Q: The starting design is a 92-residue minibinder against a protein serine/threonine phosphatase from Caldanaerobacter subterraneus.

Target: MIVAALTDIGNFREKNEDYYYASFDENFPLFIVADGMGGHNGGEIASKLAVESVVAYFKDNYPKLKNKEVSTIREFIESSVKFANKVVYQHACAECDLVGMGTTLTLLFFEKNHFFIGHIGDSRAYLIRDSKIVQITEDHSFVEELVKMGKITHEEARIHPQRNIITRALGVDEDVEVDTFYGDVLPQDILCLCTDGLTNLVADEEILKEFSKNHDINRACENLVNMAKENGGYDNITIVAVKEVTL

Starting design: GSRLEEANEAIGEFYARYGAKQLFRIPPYLKFLGFSKKEIKEALDELFEDNEEVYERLKEKYGDQIDELRRVFKEMKEDLKEIFDRLIERLN

Here is the predicted structure of the unmutated complex.
Amino acid sequence: MIVAALTDIGNFREKNEDYYYASFDENFPLFIVADGMGGHNGGEIASKLAVESVVAYFKDNYPKLKNKEVSTIREFIESSVKFANKVVYQHACAECDLVGMGTTLTLLFFEKNHFFIGHIGDSRAYLIRDSKIVQITEDHSFVEELVKMGKITHEEARIHPQRNIITRALGVDEDVEVDTFYGDVLPQDILCLCTDGLTNLVADEEILKEFSKNHDINRACENLVNMAKENGGYDNITIVAVKEVTL
Amino acid sequence: GSRLEEANEAIGEFYARYGAKQLFRIPPYLKFLGFSKKEIKEALDELFEDNEEVYERLKEKYGDQIDELRRVFKEMKEDLKEIFDRLIERLN
Repeated sequence: MIVAALTDIGNFREKNEDYYYASFDENFPLFIVADGMGGHNGGEIASKLAVESVVAYFKDNYPKLKNKEVSTIREFIESSVKFANKVVYQHACAECDLVGMGTTLTLLFFEKNHFFIGHIGDSRAYLIRDSKIVQITEDHSFVEELVKMGKITHEEARIHPQRNIITRALGVDEDVEVDTFYGDVLPQDILCLCTDGLTNLVADEEILKEFSKNHDINRACENLVNMAKENGGYDNITIVAVKEVTL
Repeated sequence: GSRLEEANEAIGEFYARYGAKQLFRIPPYLKFLGFSKKEIKEALDELFEDNEEVYERLKEKYGDQIDELRRVFKEMKEDLKEIFDRLIERLN
């Protein structure tokens, strides 16, 4: 298992409100990105607390699972994100300066020959396989709702004036709806998590091209972050990439 | 003032603090402040109806950024209402 993880404040932000977790332990293959939001340091607190809560939930509870069926693992992932939501929400309720803080969260976990995703917000998970890139997750965003309604195309969504409006976040309400995904892992697969600081400025085809021409995924991630910064660098930029997971 | 006026001012304050990116967090924010689902919907409907007196009061209190809130609510009215209605229905 080869892991690359990189976060960058960008060119304009004074704080990095992104947070990530990347395990280098093949016995604990968990990876998470979070894009925090809220005033008075709320974004930094929300993203860090959410990620740490999911990691703690996995460490405390995953070894206790009685079976590792796909449905059981998907349920576990949903519960881990709902737990993190409760922790962030309760913290926000205890301090009025933090009311309204929240974060996106996208996690990637591997068990046997499968990848699993837990997702809330507009951060993304990609699968790179057979010289193709596929977004696994669906953005919880206003523009994605417009695409689903048939009102705009995917290209129009990318340049839409309101492309930044999200429809779900972790920590803003007592309860949350969590998306889960799973699929088979193949030997040449690259799984990639990223925040919108990358994807707002770097197209899917450029992400694919970079991983295709550079077998060193650390170099590929560095180049992608640099490309986002060259294309404006308006937001915090975070990427986590994993390959050679299952053999 | 009135309960509706209080809810509209809470929306204005939220927008002034957090901007358009977090627009769909307004329903859970108002719920946290103790407003009912009905009160939240009525407050948002007041903004969608482009009520001049409401927007003038919010602009006086929270500044020129209210012009952007007004424009987004007017231009994207039907799409925003549809999504807000689903979010409000899912509140506890």

How does the binder sit?

A: Its second helix and the preceding loop lie against target loops around Met37, Val99 and Ile165, while its fifth helix meets the target helix carrying Phe142. All structures and binding effects here are computed estimates, untested by experiment.

Q: Binder Lys31, in helix 2, forms salt bridges with target Asp173 and Glu174. Does predicted binding get worse or better with Lys31 to Glu?

A: Worse, most likely. No reliable pose emerges, but glutamate probably repels those two acidic residues.

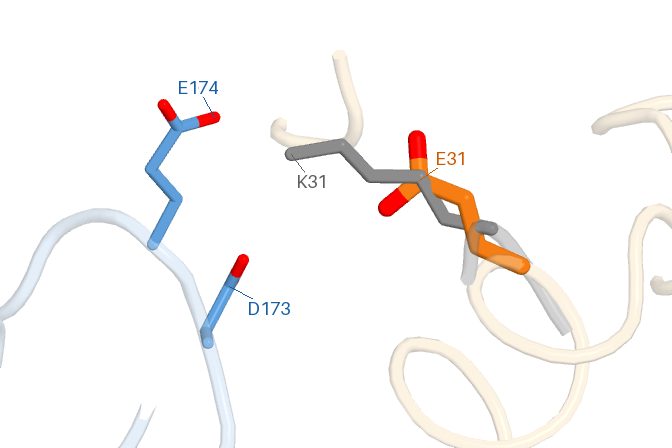
Lys31 to Glu, with the old side chain gray, the new one orange, and target Asp173 and Glu174 blue. In every panel, a dashed line is a polar contact in that particular model; the text follows the consensus of the predictions, so the two can differ.

Q: Binder Tyr18, in helix 1, touches target Gly38 and hydrogen-bonds to the Val99 backbone. With Tyr18 to Asn, does the modeled binder hold on as well?

A: Yes, and even better, so this becomes the current lead. Asparagine hydrogen-bonds to the backbone of target Gly39, and binder Val72 gains contact with target Gln162. A smaller residue may suit this glycine-rich loop.

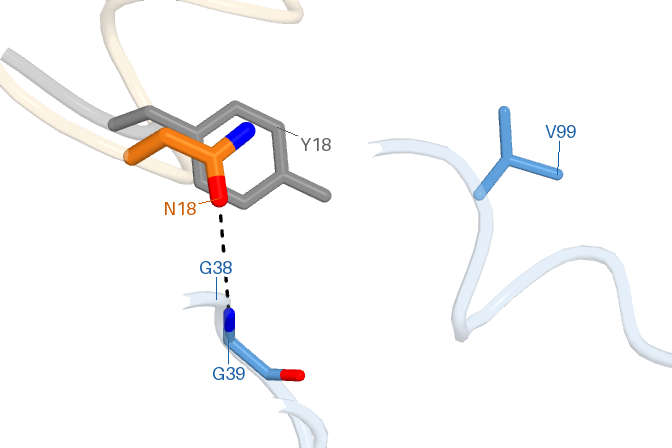
Tyr18 to Asn beside target Gly38, Gly39 and Val99.

Q: Binder Gln22, in the loop, rests against target Met37. Does Gln22 to Phe diminish predicted binding?

A: No, it is about the same, and glutamine stays. The ring keeps Met37 and adds target Gly102, Ile166, Ala169 and Val172, but the extra contact brings no evident benefit.

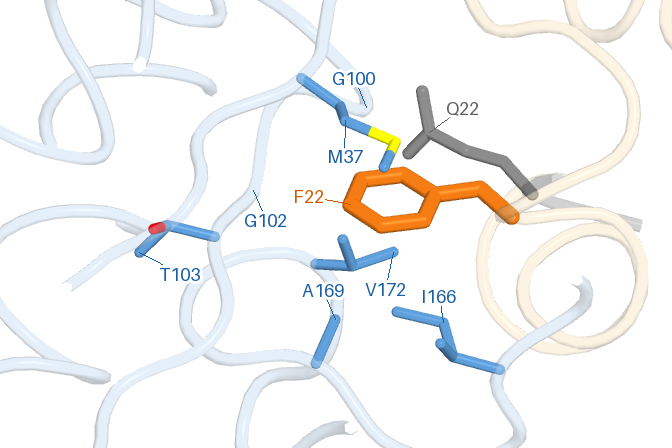
Gln22 to Phe among target Met37, Gly102, Ile166, Ala169 and Val172.

Q: Binder Phe24, in helix 2, nestles against target Phe142, Ile165 and Thr167. Is binding worse or better with Phe24 to Trp?

A: Far worse, by prediction, with no dependable placement of the binder. The double ring is probably too bulky for this site.

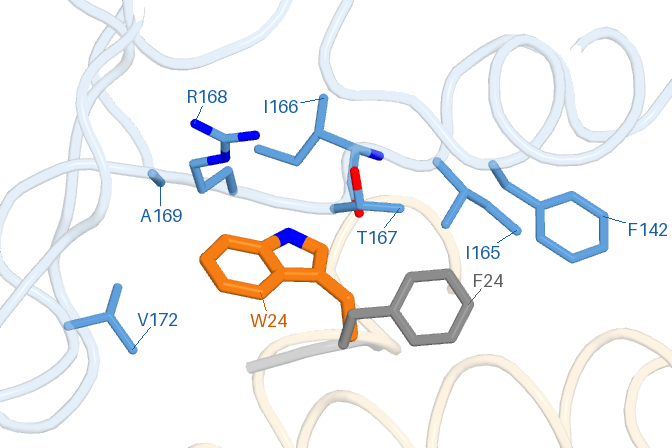
Phe24 to Trp with target Phe142, Ile165 and Thr167.

Q: With Phe24 to Tyr, at that same site, does the candidate hold on as well as the current lead?

A: No, it is expected to hold far less well. Its pose is uncertain, but the added hydroxyl may lack room or a hydrogen-bond partner.

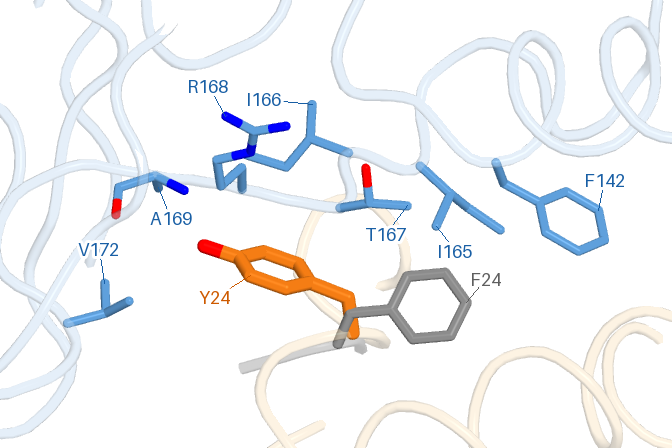
Phe24 to Tyr with target Phe142, Ile165 and Thr167.

Q: Binder Asp67, in helix 5, has no lasting target contact. Does Asp67 to Glu diminish binding?

A: No, predicted binding is essentially unchanged. Glutamate keeps the charge and likewise stays off the interface. The mutation is not kept.

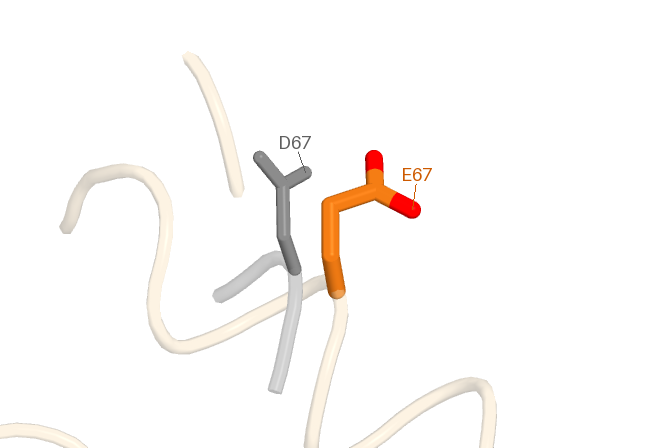
Asp67 to Glu, with no target residue near enough to draw.

Q: Binder Val72, also in helix 5, touches target Gln162. Does binding get worse or better with Val72 to Ile?

A: Better, the predictions say, making this the current lead. Isoleucine touches the same residue, and its extra carbon may fill the gap more snugly.

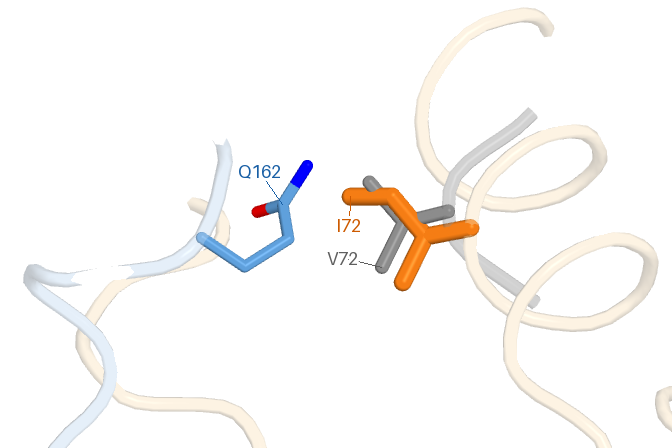
Val72 to Ile against target Gln162.

Q: In the current lead, Asn18 only grazes target Gly38 and Gly39. Does the binder hold on as well with Asn18 to Ser?

A: Yes, about as well in the model, though asparagine stays. Serine makes no persistent contact, suggesting that compactness matters more here than a particular bond.

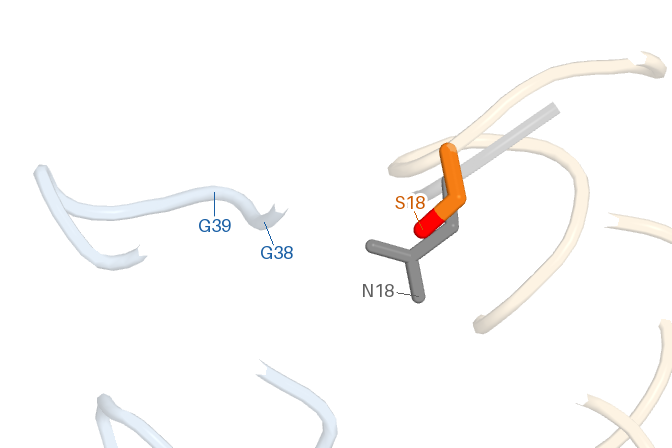
Asn18 to Ser near target Gly38 and Gly39.

Q: Binder Lys21, in the loop, forms salt bridges with target Asp35 and Asp196, and a backbone hydrogen bond with Ile166. Is binding diminished by Lys21 to Arg?

A: No, it is predicted to be enhanced, and this becomes the current lead. Arginine keeps those interactions and adds a salt bridge to target Asp122. Its broad guanidinium group probably spans the acidic cluster better than lysine's single amine.

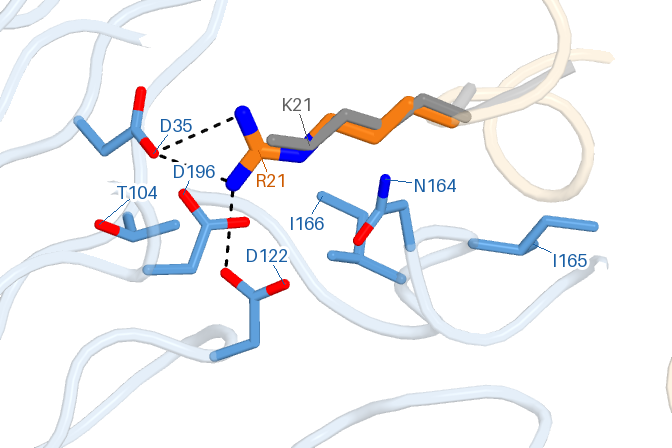
Lys21 to Arg with target Asp35, Asp122, Ile166 and Asp196.

Q: Binder Phe32, in helix 2, lies against target Cys93 and Val99. Is predicted binding worse or better with Phe32 to Arg?

A: Most likely neither, so phenylalanine stays. Arginine keeps both contacts and reaches target Tyr89, its long carbon stem perhaps substituting for the ring.

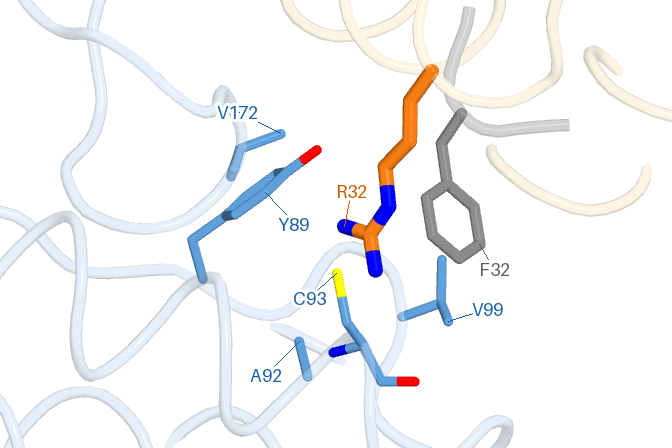
Phe32 to Arg beside target Tyr89, Cys93 and Val99.

Q: Does the binder still hold on as well with Phe32 to Met?

A: Yes, about as well by prediction, and the current lead stands. Methionine touches target Tyr89 and Cys93, while binder Arg25 shifts from the backbone of target Thr167 to those of Gly100 and Met101. Position 32 seems tolerant.

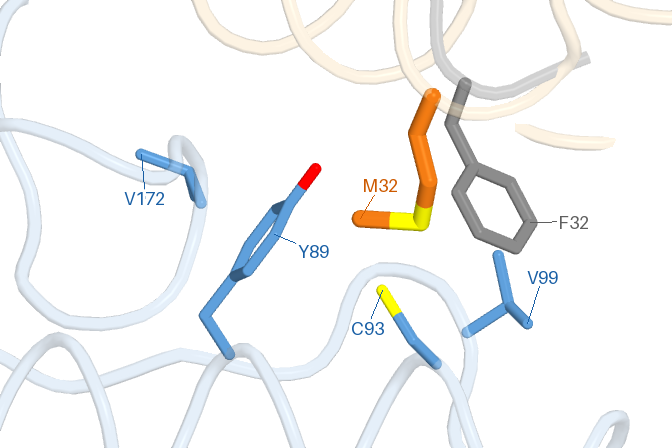
Phe32 to Met beside target Tyr89, Cys93 and Val99.

Q: Binder Asn18 still just brushes target Gly38 and Gly39. Does Asn18 to Lys diminish predicted binding?

A: Yes, greatly. Lysine presses against target Gly38 and Gly100, where its length may crowd the loop and its charge may go unpaired.

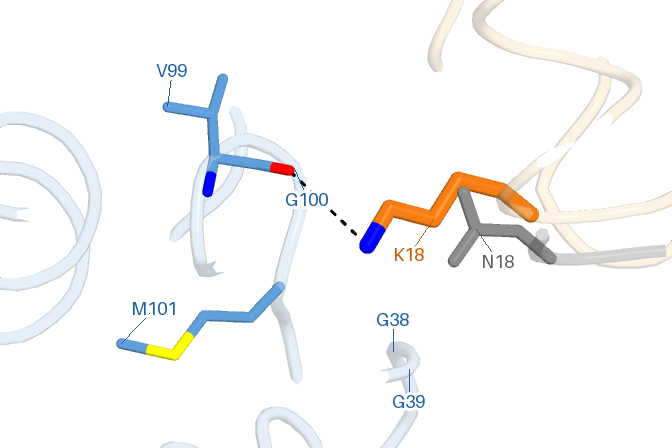
Asn18 to Lys near target Gly38, Gly39 and Gly100.

Q: Binder Arg25, in helix 2, hydrogen-bonds to the backbone of target Thr167 and touches Arg168 and Val172. Is binding worse or better with Arg25 to Met?

A: Far better, by prediction, and this becomes the current lead. Methionine lies against all three, plausibly relieving repulsion from target Arg168. Binder Arg17 also gains contacts with target His40 and Val99, and binder Asn18 regains its hydrogen bond to target Gly39.

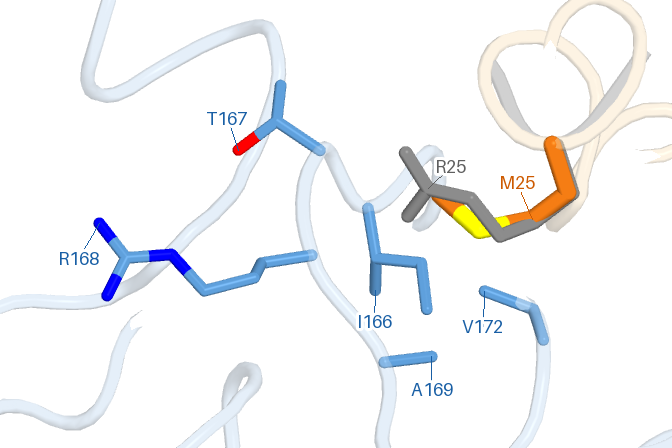
Arg25 to Met with target Thr167, Arg168 and Val172.

Q: Starting from those methionine contacts, does the binder hold on as well with Met25 to Asp?

A: Yes, about as well in the model, though methionine stays. Aspartate retains only target Val172, suggesting that the earlier gain owes more to removing arginine than to methionine's packing.

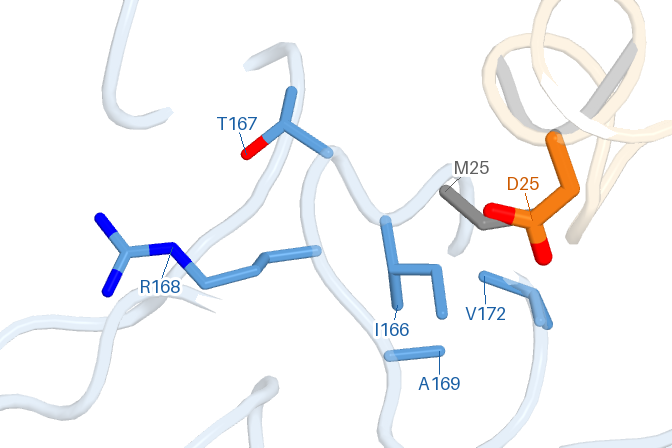
Met25 to Asp with target Thr167, Arg168 and Val172.

Q: Binder Ile83, in helix 5, contacts target Phe142, Glu145 and Met149. Is predicted binding diminished by Ile83 to Val?

A: No, it is about level, and isoleucine stays. The shorter valine loses only Met149, a contact that appears dispensable.

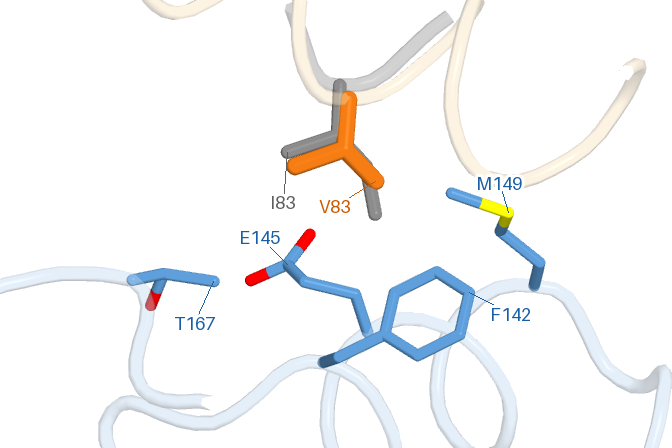
Ile83 to Val facing target Phe142, Glu145 and Met149.

Q: Binder Phe24 still sits against target Phe142, Ile165 and Thr167. Does predicted binding get worse or better with Phe24 to Val?

A: Worse, most likely. Valine reaches only Thr167, while binder Leu23 loses target Ile165 and binder Ile83 loses target Met149. It probably underfills the site, loosening nearby packing.

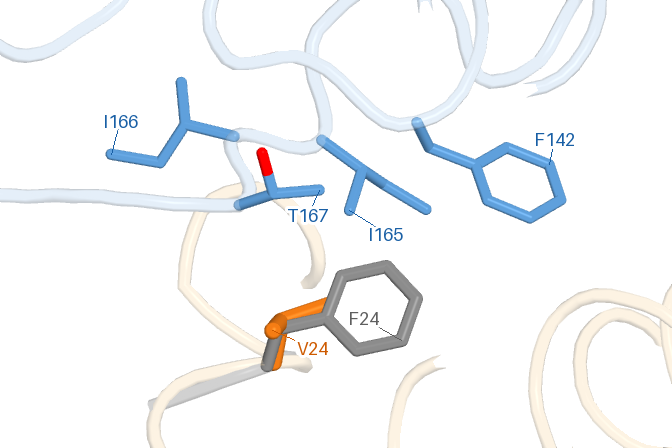
Phe24 to Val with target Phe142, Ile165 and Thr167.

Q: Binder Arg86, in helix 5, forms a salt bridge with target Glu145. Does the binder hold on as well with Arg86 to Tyr?

A: Yes, it is expected to hold about as well, and arginine stays. Tyrosine has no stable target contact, so the bridge probably contributes little.

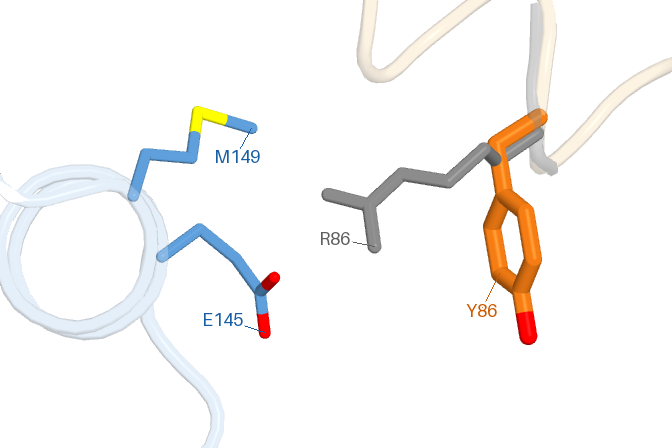
Arg86 to Tyr near target Glu145 and Met149.

Q: Binder Arg17, in helix 1, touches target His40 and hydrogen-bonds to the Val99 backbone. Does Arg17 to Lys diminish binding?

A: No, computed binding is much the same, and the mutation is not kept. Lysine only skims the target, so arginine's contacts appear optional.

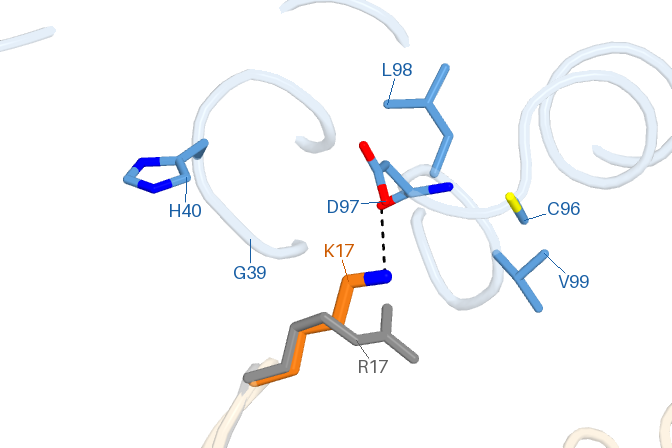
Arg17 to Lys near target Gly39, His40, Asp97 and Val99.

Q: Which candidate is best overall?

A: The one combining Tyr18 to Asn, Val72 to Ile, Lys21 to Arg and Arg25 to Met. It is predicted to bind far better than the start, with a confidently modeled interface.

Its sequence: GSRLEEANEAIGEFYARNGARQLFMIPPYLKFLGFSKKEIKEALDELFEDNEEVYERLKEKYGDQIDELRRIFKEMKEDLKEIFDRLIERLN

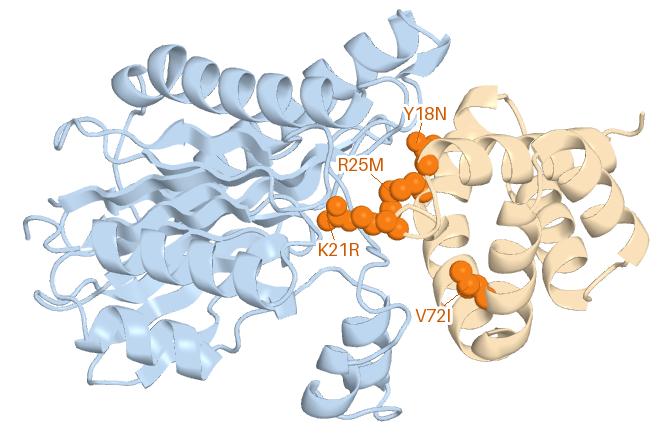
The final complex, with the target pale blue, the binder pale orange and the changed side chains as orange spheres.

Q: What does this target want from a binder?

A: The predictions favor phenylalanine at binder position 24, fitted against target Phe142, Ile165 and Thr167, and arginine at 21, reaching target Asp35, Asp122 and Asp196. They also favor a compact asparagine or serine at 18, methionine or aspartate at 25, lysine at 31 and isoleucine at 72. Binder positions 17, 22, 32, 67, 83 and 86 tolerate the substitutions tried.

They argue against enlarging or shrinking binder Phe24, placing long or bulky residues at 18, putting arginine at 25 beside target Arg168, and pointing an acid at 31 toward target Asp173 and Glu174.